# Minibinder variants against a Nocardia ANTAR domain-containing protein

The target was an ANTAR domain-containing protein from Nocardia.

Target sequence: MYVCDWSITSALVDEFAERLPDREETDWRVSWLPGRLVTRAQAIAAMELVEMLYDRSVTDTDTVQATIAATAAQLGIRPIDVAVALSSRHPNP

Starting binder sequence: SKPNLFKLASRFFTNPAAYEDFKESGKVKDAAKILADQLVAMARRTGELGKKEVKAIKKFRKNVDKLSDKEVGKKAKKFALKYEDVIKKAN

Predicted structure:
């Protein structure tokens, strides 16, 4: 994950986050969370989530699932909400 | 470069602690639809599922909205458990 002052990008996924000019504290947007403005920390969390879901080296352990839940909670959502948002974005796998 | 949502969706139905929190979410049917669509997509991509198995998943997918959340949860768990090992070995 490549984190810069104005953007967050990934080699693993097509999702991204970007900072919007002339905004207050919630001045970031995330590609898979349309219509939400988030903090920089939340944008990082959103990108970590989608990278964990793509990363084939990440095993499906209770620890990984707890990390997914805790990271999603930083965004005020549950793991099911992550799945619904990503599924709606990519309806034809 | 699309996310593989099967593992995430499968856990909602197969992990008892996750299911207890999830069953009251109002999203049981949405998760079951995601699981079924992921299984069909994997069958198309890998050829790991037989025609009868794909037909059963498609029938479940079409009928999700007609079933109770409890019935959906039971059927989705069976599909997830049955195919979890097949998908793990294929990936």
């Amino acid at each position: 994950m490549y984190v810069c002052d104005w953007s967050i990008t990934s080699a693993l996924v097509d999702e991204f986050a970007e900072r919007l000019p002339d905004r207050e504290e919630t001045d970031w947007r995330v590609s898979w969370l349309p219509g939400r403005l988030v903090t920089r920390a939340q944008a990082i969390a959103a990108m970590e989530l989608v990278e964990m879901l793509y990363d084939r080296s990440v095993t499906d352990t209770d620890t990984v699932q707890a990390t997914i839940a805790a990271t999603a909670a930083q965004l005020g959502i549950r793991p099911i909400d992550v799945a619904v948002a990503l599924s709606s974005r990519h309806p034809n796998p | 470069s699309k996310p593989n949502l099967f593992k995430l969706a499968s856990r909602f139905f197969t992990n008892p602690a996750a299911y207890e929190d999830f069953k009251e979410s109002g999203k049981v049917k949405d998760a079951a639809k995601i699981l079924a669509d992921q299984l069909v997509a994997m069958a198309r991509r890998t050829g790991e599922l037989g025609k009868k198995e794909v037909k059963a998943i498609k029938k479940f997918r079409k009928n999700v909205d007609k079933l109770s959340d409890k019935e959906v949860g039971k059927k989705a768990k069976k599909f997830a458990l049955k195919y979890e090992d097949v998908i793990k070995k294929a990936n």

All structures and outcomes described here were computed rather than measured, and real binding may differ.

## Trial 1: Lys2Leu

Lys2Leu, in the binder's N-terminal loop, was predicted to be advantageous. Lysine had rested against target His90 alone, whereas leucine also reached Val50, Leu53, Tyr54 and Leu86. This largely nonpolar patch probably suited a hydrocarbon side chain better than a charged one. Binder Asn4 gained a hydrogen bond to the backbone of target Met52, although binder Leu8 and Ala41 lost contacts. The variant replaced the starting design as the incumbent, the best design so far and the basis for further edits.

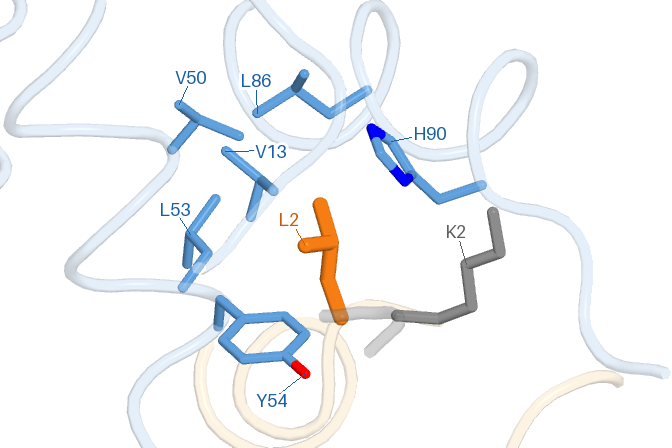
Lys2Leu near target Val50, Leu53, Tyr54, Leu86 and His90 (blue), with the old binder laid onto the new pose, the old side chain in gray and the new in orange. Only one of the repeated predictions is pictured each time, with dashes for its possible hydrogen bonds; only those that persist from model to model count as bonds in the text.

## Trial 2: Phe12Val/Arg44Met

Phe12Val/Arg44Met scored far below the incumbent and was set aside. Phe12, in binder helix 1, had covered target Pro79 and Ile80, while Arg44, in helix 3, had hydrogen-bonded to the backbone of target Pro93. The variant could not be placed reliably on the target, so its contacts were unknown, and neither edit could be blamed individually.

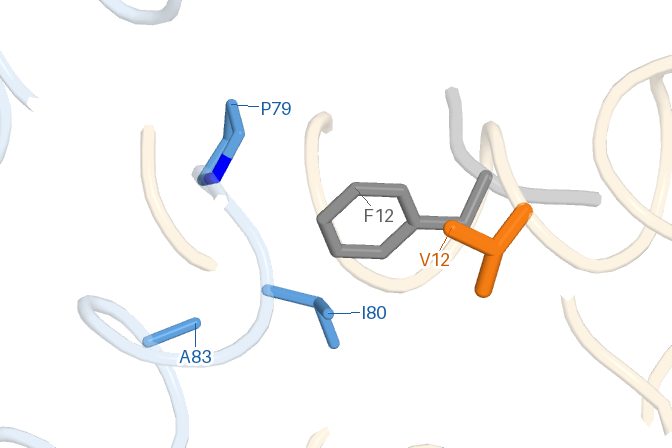
Phe12Val with target Pro79, Ile80 and Ala83.

## Trial 3: Ser25Gln

The predicted effect of Ser25Gln, in binder helix 2, was negative. Serine had only grazed target Arg78; the longer glutamine lay against it, and binder Leu8 gained contact with target Pro79. These added contacts did not explain the decline. Serine was retained.

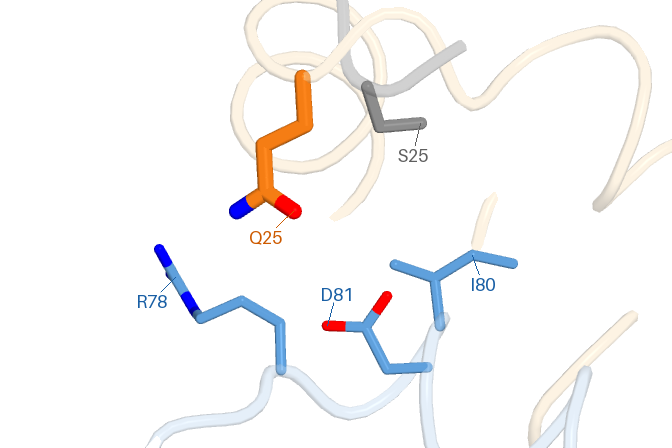
Ser25Gln beside target Arg78, Ile80 and Asp81.

## Trial 4: Arg11Tyr/Phe22Val

With Arg11Tyr/Phe22Val, the modelled interface improved greatly, and both edits entered the incumbent. In binder helix 1, tyrosine preserved the contact with target Gln65 but gave up arginine's salt bridge to Asp62. In helix 2, valine met target Ile80 as phenylalanine had. Binder Phe12 now reached target Ala83, and binder Lys27 formed a salt bridge with target Asp81. The smaller valine may have let the surfaces settle together, but the two edits' contributions were not separated.

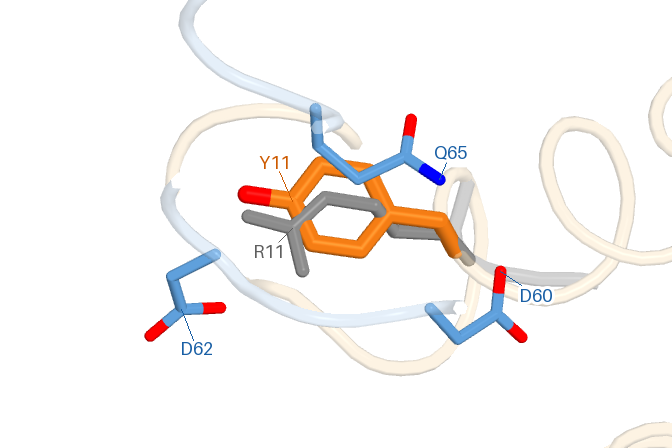
Arg11Tyr with target Asp60, Asp62 and Gln65.

## Trial 5: Lys7Glu

Lys7Glu, in binder helix 1, was predicted to be tolerated, without benefit. Lysine had lain against target Asp60, whereas glutamate only brushed target Gln65. Reversing a charge beside an aspartate can be costly, so the result suggested that this lysine supplied little net attraction. The incumbent stood.

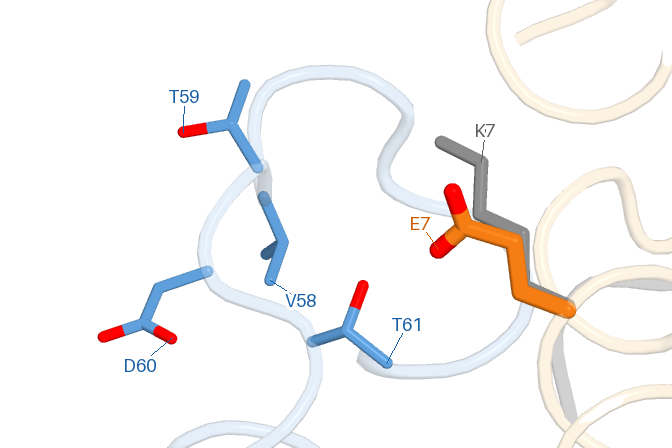
Lys7Glu near target Val58, Thr59, Asp60 and Thr61.

## Trial 6: Arg44Lys

Arg44Lys, in binder helix 3, scored about level with the incumbent and was not adopted. Lysine kept the positive charge but lost the hydrogen bond to the backbone of target Pro93 and found no lasting partner. That bond, at the very end of the target chain, apparently mattered little.

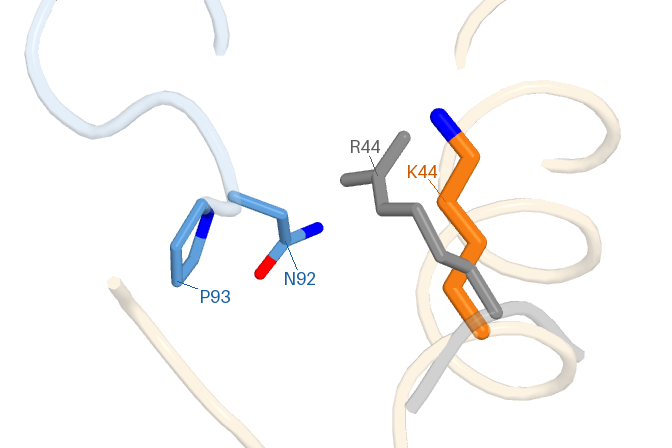
Arg44Lys with target Asn92 and Pro93.

## Trial 7: Tyr11Leu

Tyr11Leu left the modelled interaction essentially unchanged, and tyrosine stayed. From binder helix 1, leucine maintained the contact with target Gln65 and added Thr61, while binder Leu8 reached target Ile68. An aromatic ring therefore seemed unnecessary at position 11, where another sizeable uncharged residue served about as well.

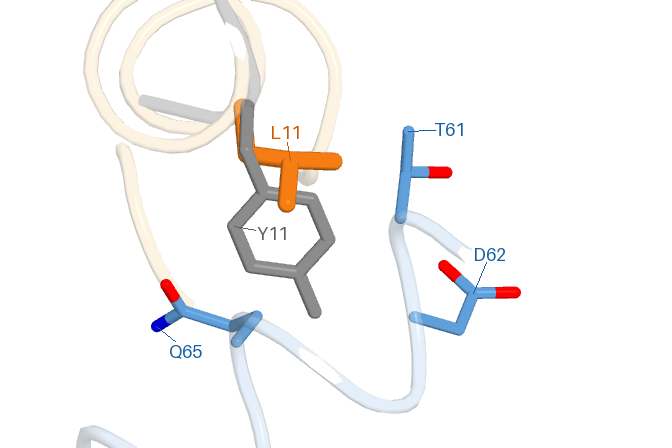
Tyr11Leu beside target Thr61, Asp62 and Gln65.

## Trial 8: Val22Leu

The predicted effect of Val22Leu, in binder helix 2, was neutral, so valine remained. Both aliphatic side chains made nonpolar contact with target Ile80. The salt bridge between binder Lys27 and target Asp81 disappeared at no evident cost, suggesting that it was dispensable.

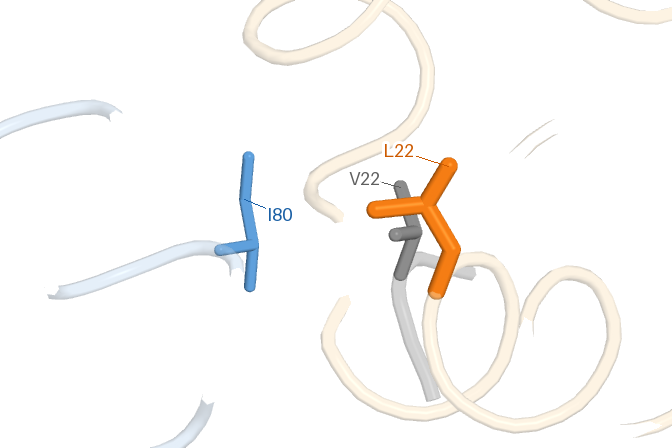
Val22Leu with target Ile80.

## Trial 9: Ile34Tyr/Arg44Asp

Ile34Tyr/Arg44Asp, both in binder helix 3, was predicted to be severely damaging and was rejected. Isoleucine had spanned target Ala83, Val84 and Ser87, of which tyrosine retained only Ser87. Aspartate lost the bond to target Pro93, and a new hydrogen bond from binder Gln38 to the backbone of target Pro91 did not compensate. Since Arg44Lys had shed the Pro93 bond harmlessly, lost nonpolar packing at position 34 was the likelier cause, although the new negative charge could also have contributed.

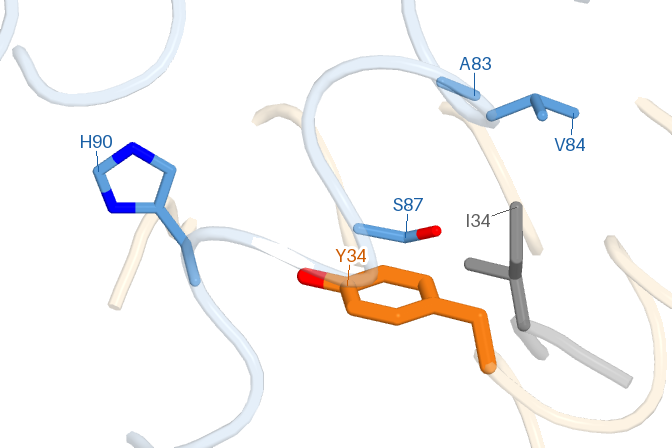
Ile34Tyr near target Ala83, Val84, Ser87 and His90.

## Trial 10: Leu2Tyr/Asn4Arg

The modelled interaction got weaker with Leu2Tyr/Asn4Arg, and neither edit was kept. Tyrosine occupied much of leucine's patch, gaining target Val13 but leaving His90. Asn4, at the start of binder helix 1, had hydrogen-bonded to the backbone of target Met52 and Asp55. Arginine bonded to that of Val58 instead, while the main-chain bond to target Leu53 persisted. The short amide may have fitted this backbone better, but either edit could have caused the decline.

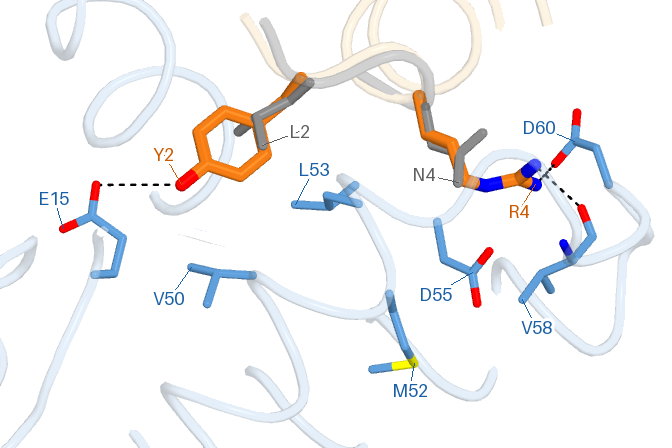
Leu2Tyr/Asn4Arg with target Val50, Met52, Leu53, Asp55 and Val58.

## Trial 11: Lys27Gly

Lys27Gly, in binder helix 3, made the modelled interface deteriorate sharply and was discarded. Lysine had leaned on target Ile80 and paired with Asp81. Glycine scarcely reached Ile80, and binder Val22 lost its contact there too. Because the salt bridge had seemed dispensable in trial 8, the more plausible causes were poorer coverage of Ile80 and glycine's tendency to destabilize helices.

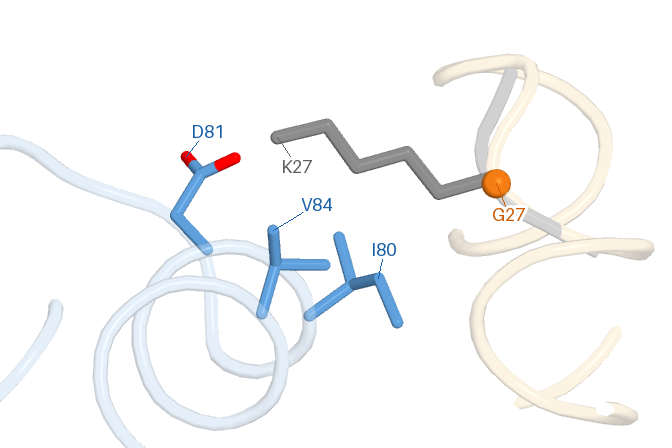
Lys27Gly beside target Ile80, Asp81 and Val84.

## Trial 12: Leu8Gly

Leu8Gly, in binder helix 1, scored below the incumbent and was dropped. Leucine had made only light contact with target Leu53, Gln65, Pro79 and Ala83, and glycine merely skimmed Asp60 and Gln65. The effects spread, however: binder Leu2 lost target Leu53 and His90, and binder Leu5 lost target Ser87. Leu8 probably helped to position these neighbours by filling space or steadying the helix.

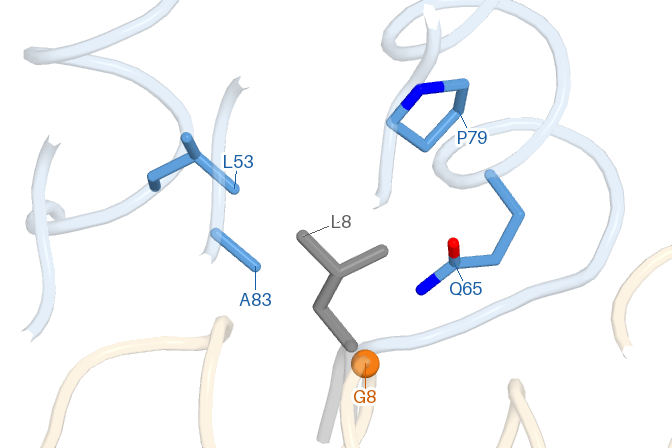
Leu8Gly among target Leu53, Gln65, Pro79 and Ala83.

## Trial 13: Leu2Gln/Asp30Ile

Leu2Gln/Asp30Ile had a negative predicted effect, leaving the incumbent in place. Of leucine's target partners, glutamine kept only His90. The binder's N-terminal loop rearranged its contacts, and binder Asn4 lost its bond to target Met52. Position 30, in helix 3, remained at the fringe of target Val84 with either residue. The contacts thus pointed to position 2, though this pair did not isolate it.

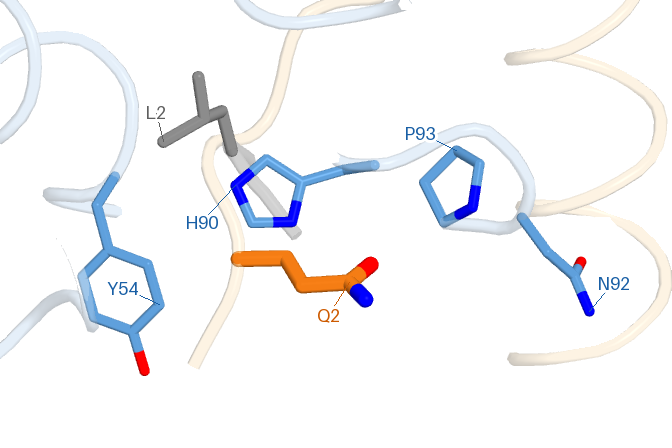
Leu2Gln near target Tyr54, His90, Asn92 and Pro93, with the old binder laid onto the new pose.

## Trial 14: Asp30Ala/Arg44Lys

Asp30Ala/Arg44Lys, both in binder helix 3, was predicted to be tolerated but brought no gain and was not carried forward. Alanine, like aspartate, hardly engaged target Val84, and lysine again gave up the bond to target Pro93. As Arg44Lys alone had been neutral, the acidic group at position 30 also appeared unimportant.

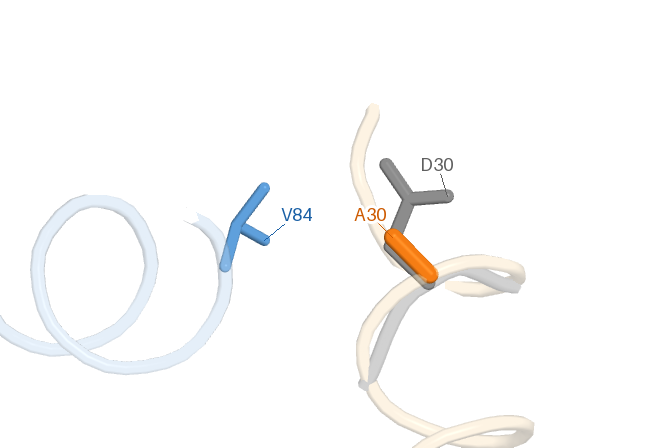
Asp30Ala with target Val84.

## Trial 15: Ala31Phe

With Ala31Phe, in binder helix 3, the modelled interaction got much weaker, and alanine was retained. Alanine had only just reached target Ile80, whereas phenylalanine pressed against Ile80, Ala83 and Val84. In exchange, binder Lys27 lost target Ile80 and Asp81, and binder Ile34 lost target Ala83. The ring seemed to act as a wedge, making its own contacts at its neighbours' expense.

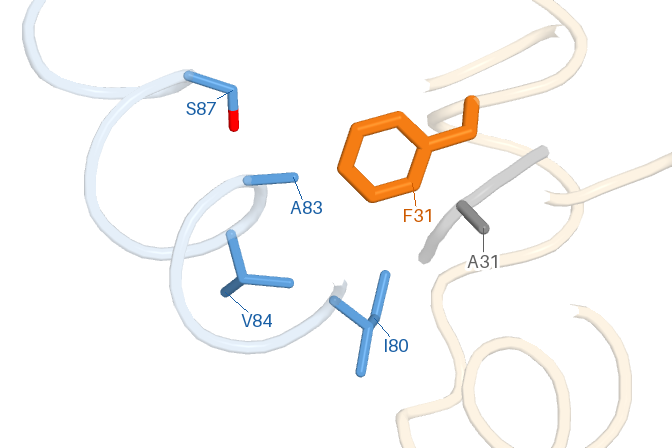
Ala31Phe beside target Ile80, Ala83, Val84 and Ser87.

## Trial 16: Phe12Leu

Phe12Leu, in binder helix 1, scored far above the incumbent and replaced it. Leucine held on to target Pro79 and Ile80 while releasing Ala83. Binder Asn4 gained a hydrogen bond to the backbone of target Val58, and binder Lys7 settled against target Thr61 and Val64, although the Lys27 salt bridge was lost. A somewhat smaller hydrophobic residue may have let the helix seat more closely. Valine, shorter still and less favorable in helices, may have gone too far in trial 2, but Arg44Met confounded that comparison.

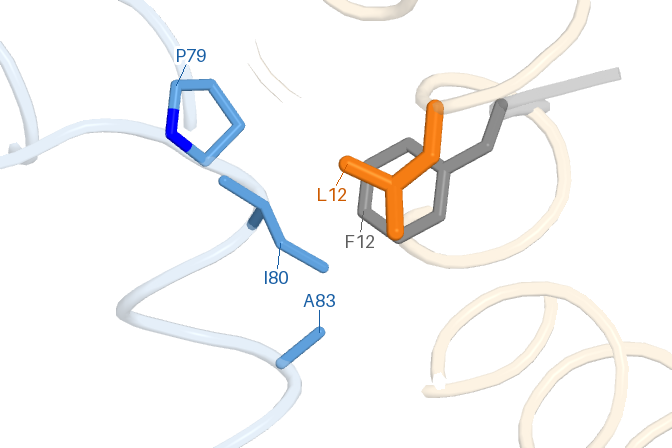
Phe12Leu with target Pro79, Ile80 and Ala83.

## Trial 17: Ala31Tyr

The predicted effect of Ala31Tyr was strongly negative, and the edit was rejected. Where alanine had just brushed target Ile80, tyrosine lay against Ile80 and Ala83, and the binder shifted on the target. The contacts that binder Asn4 and Lys7 had acquired in trial 16 disappeared. As with phenylalanine, this face of helix 3 appeared to lack room for a ring.

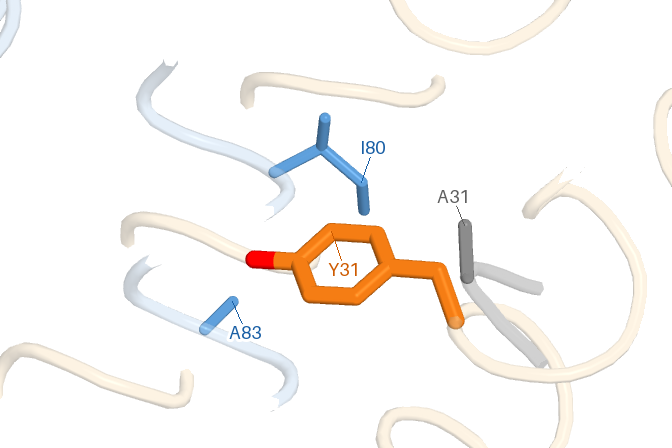
Ala31Tyr near target Ile80 and Ala83.

## Trial 18: Leu2Gln

Leu2Gln on its own was predicted to be damaging, so leucine stayed. Glutamine retained target Tyr54 but abandoned Val50, Leu53, Leu86 and His90, and binder Leu5 lost target Ser87. This supported the reading of trial 13: a polar amide was probably a poor match for the hydrophobic patch.

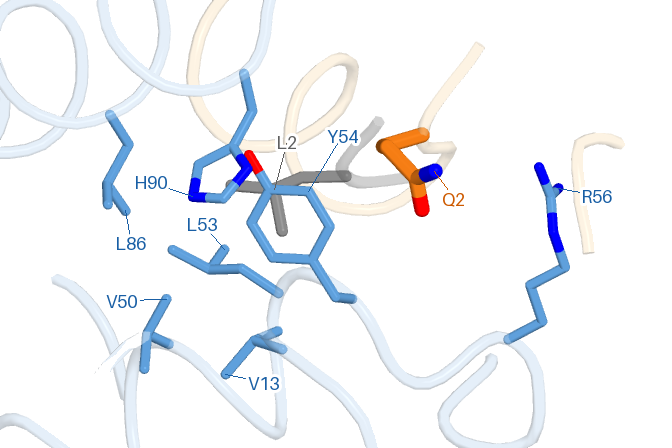
Leu2Gln among target Val50, Leu53, Tyr54, Leu86 and His90.

## Trial 19: Asn91Gln

Asn91Gln, at the binder's C terminus, scored about the same as the incumbent and was not adopted. Both amides rested against Thr59 in a target loop, and the extra methylene group made no apparent difference.

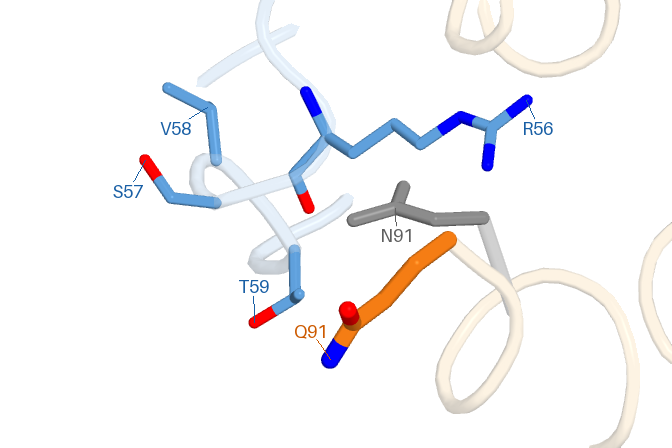
Asn91Gln beside target Arg56, Ser57, Val58 and Thr59.

## Lys2Leu/Arg11Tyr/Phe12Leu/Phe22Val

The best design overall was that of trial 16, carrying Lys2Leu/Arg11Tyr/Phe12Leu/Phe22Val. It scored far above the starting design, and its interface was predicted with confidence.

Final binder sequence: SLPNLFKLASYLFTNPAAYEDVKESGKVKDAAKILADQLVAMARRTGELGKKEVKAIKKFRKNVDKLSDKEVGKKAKKFALKYEDVIKKAN

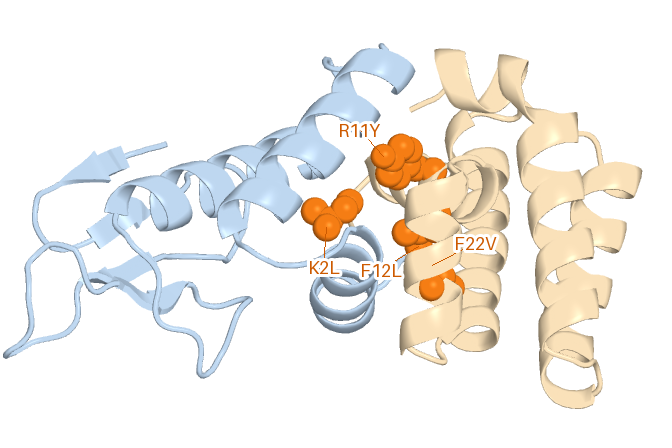
The whole final complex, with the target in pale blue, the binder in pale orange and the side chains that differ from the start as orange spheres.

## What the predictions favored

The predictions favored medium-sized aliphatic residues on the target's nonpolar surfaces. Binder Leu2 occupied the patch around target Val50, Leu53, Tyr54 and Leu86, and binder Leu12 covered target Pro79 and Ile80. Valine or leucine at binder position 22 joined Lys27 around target Ile80, while binder Ile34 lay across target Ala83, Val84 and Ser87. Among the binder's supporting residues, Asn4 hydrogen-bonded to the target backbone, Leu8 appeared to brace its neighbours, and tyrosine or leucine served at position 11.

The changes to avoid in the binder were lysine or glutamine at position 2, glycine at 8 or 27, an aromatic ring in place of the small Ala31, and, for unclear reasons, glutamine at 25. Tyrosine at 2 or 34, arginine at 4, valine at 12 and methionine or aspartate at 44 were suspect, but were tested only in pairs. Lys7Glu, Asp30Ala, Arg44Lys and Asn91Gln appeared neutral. Overall, well-fitted nonpolar side chains seemed to matter more to the modelled interaction than salt bridges or added bulk.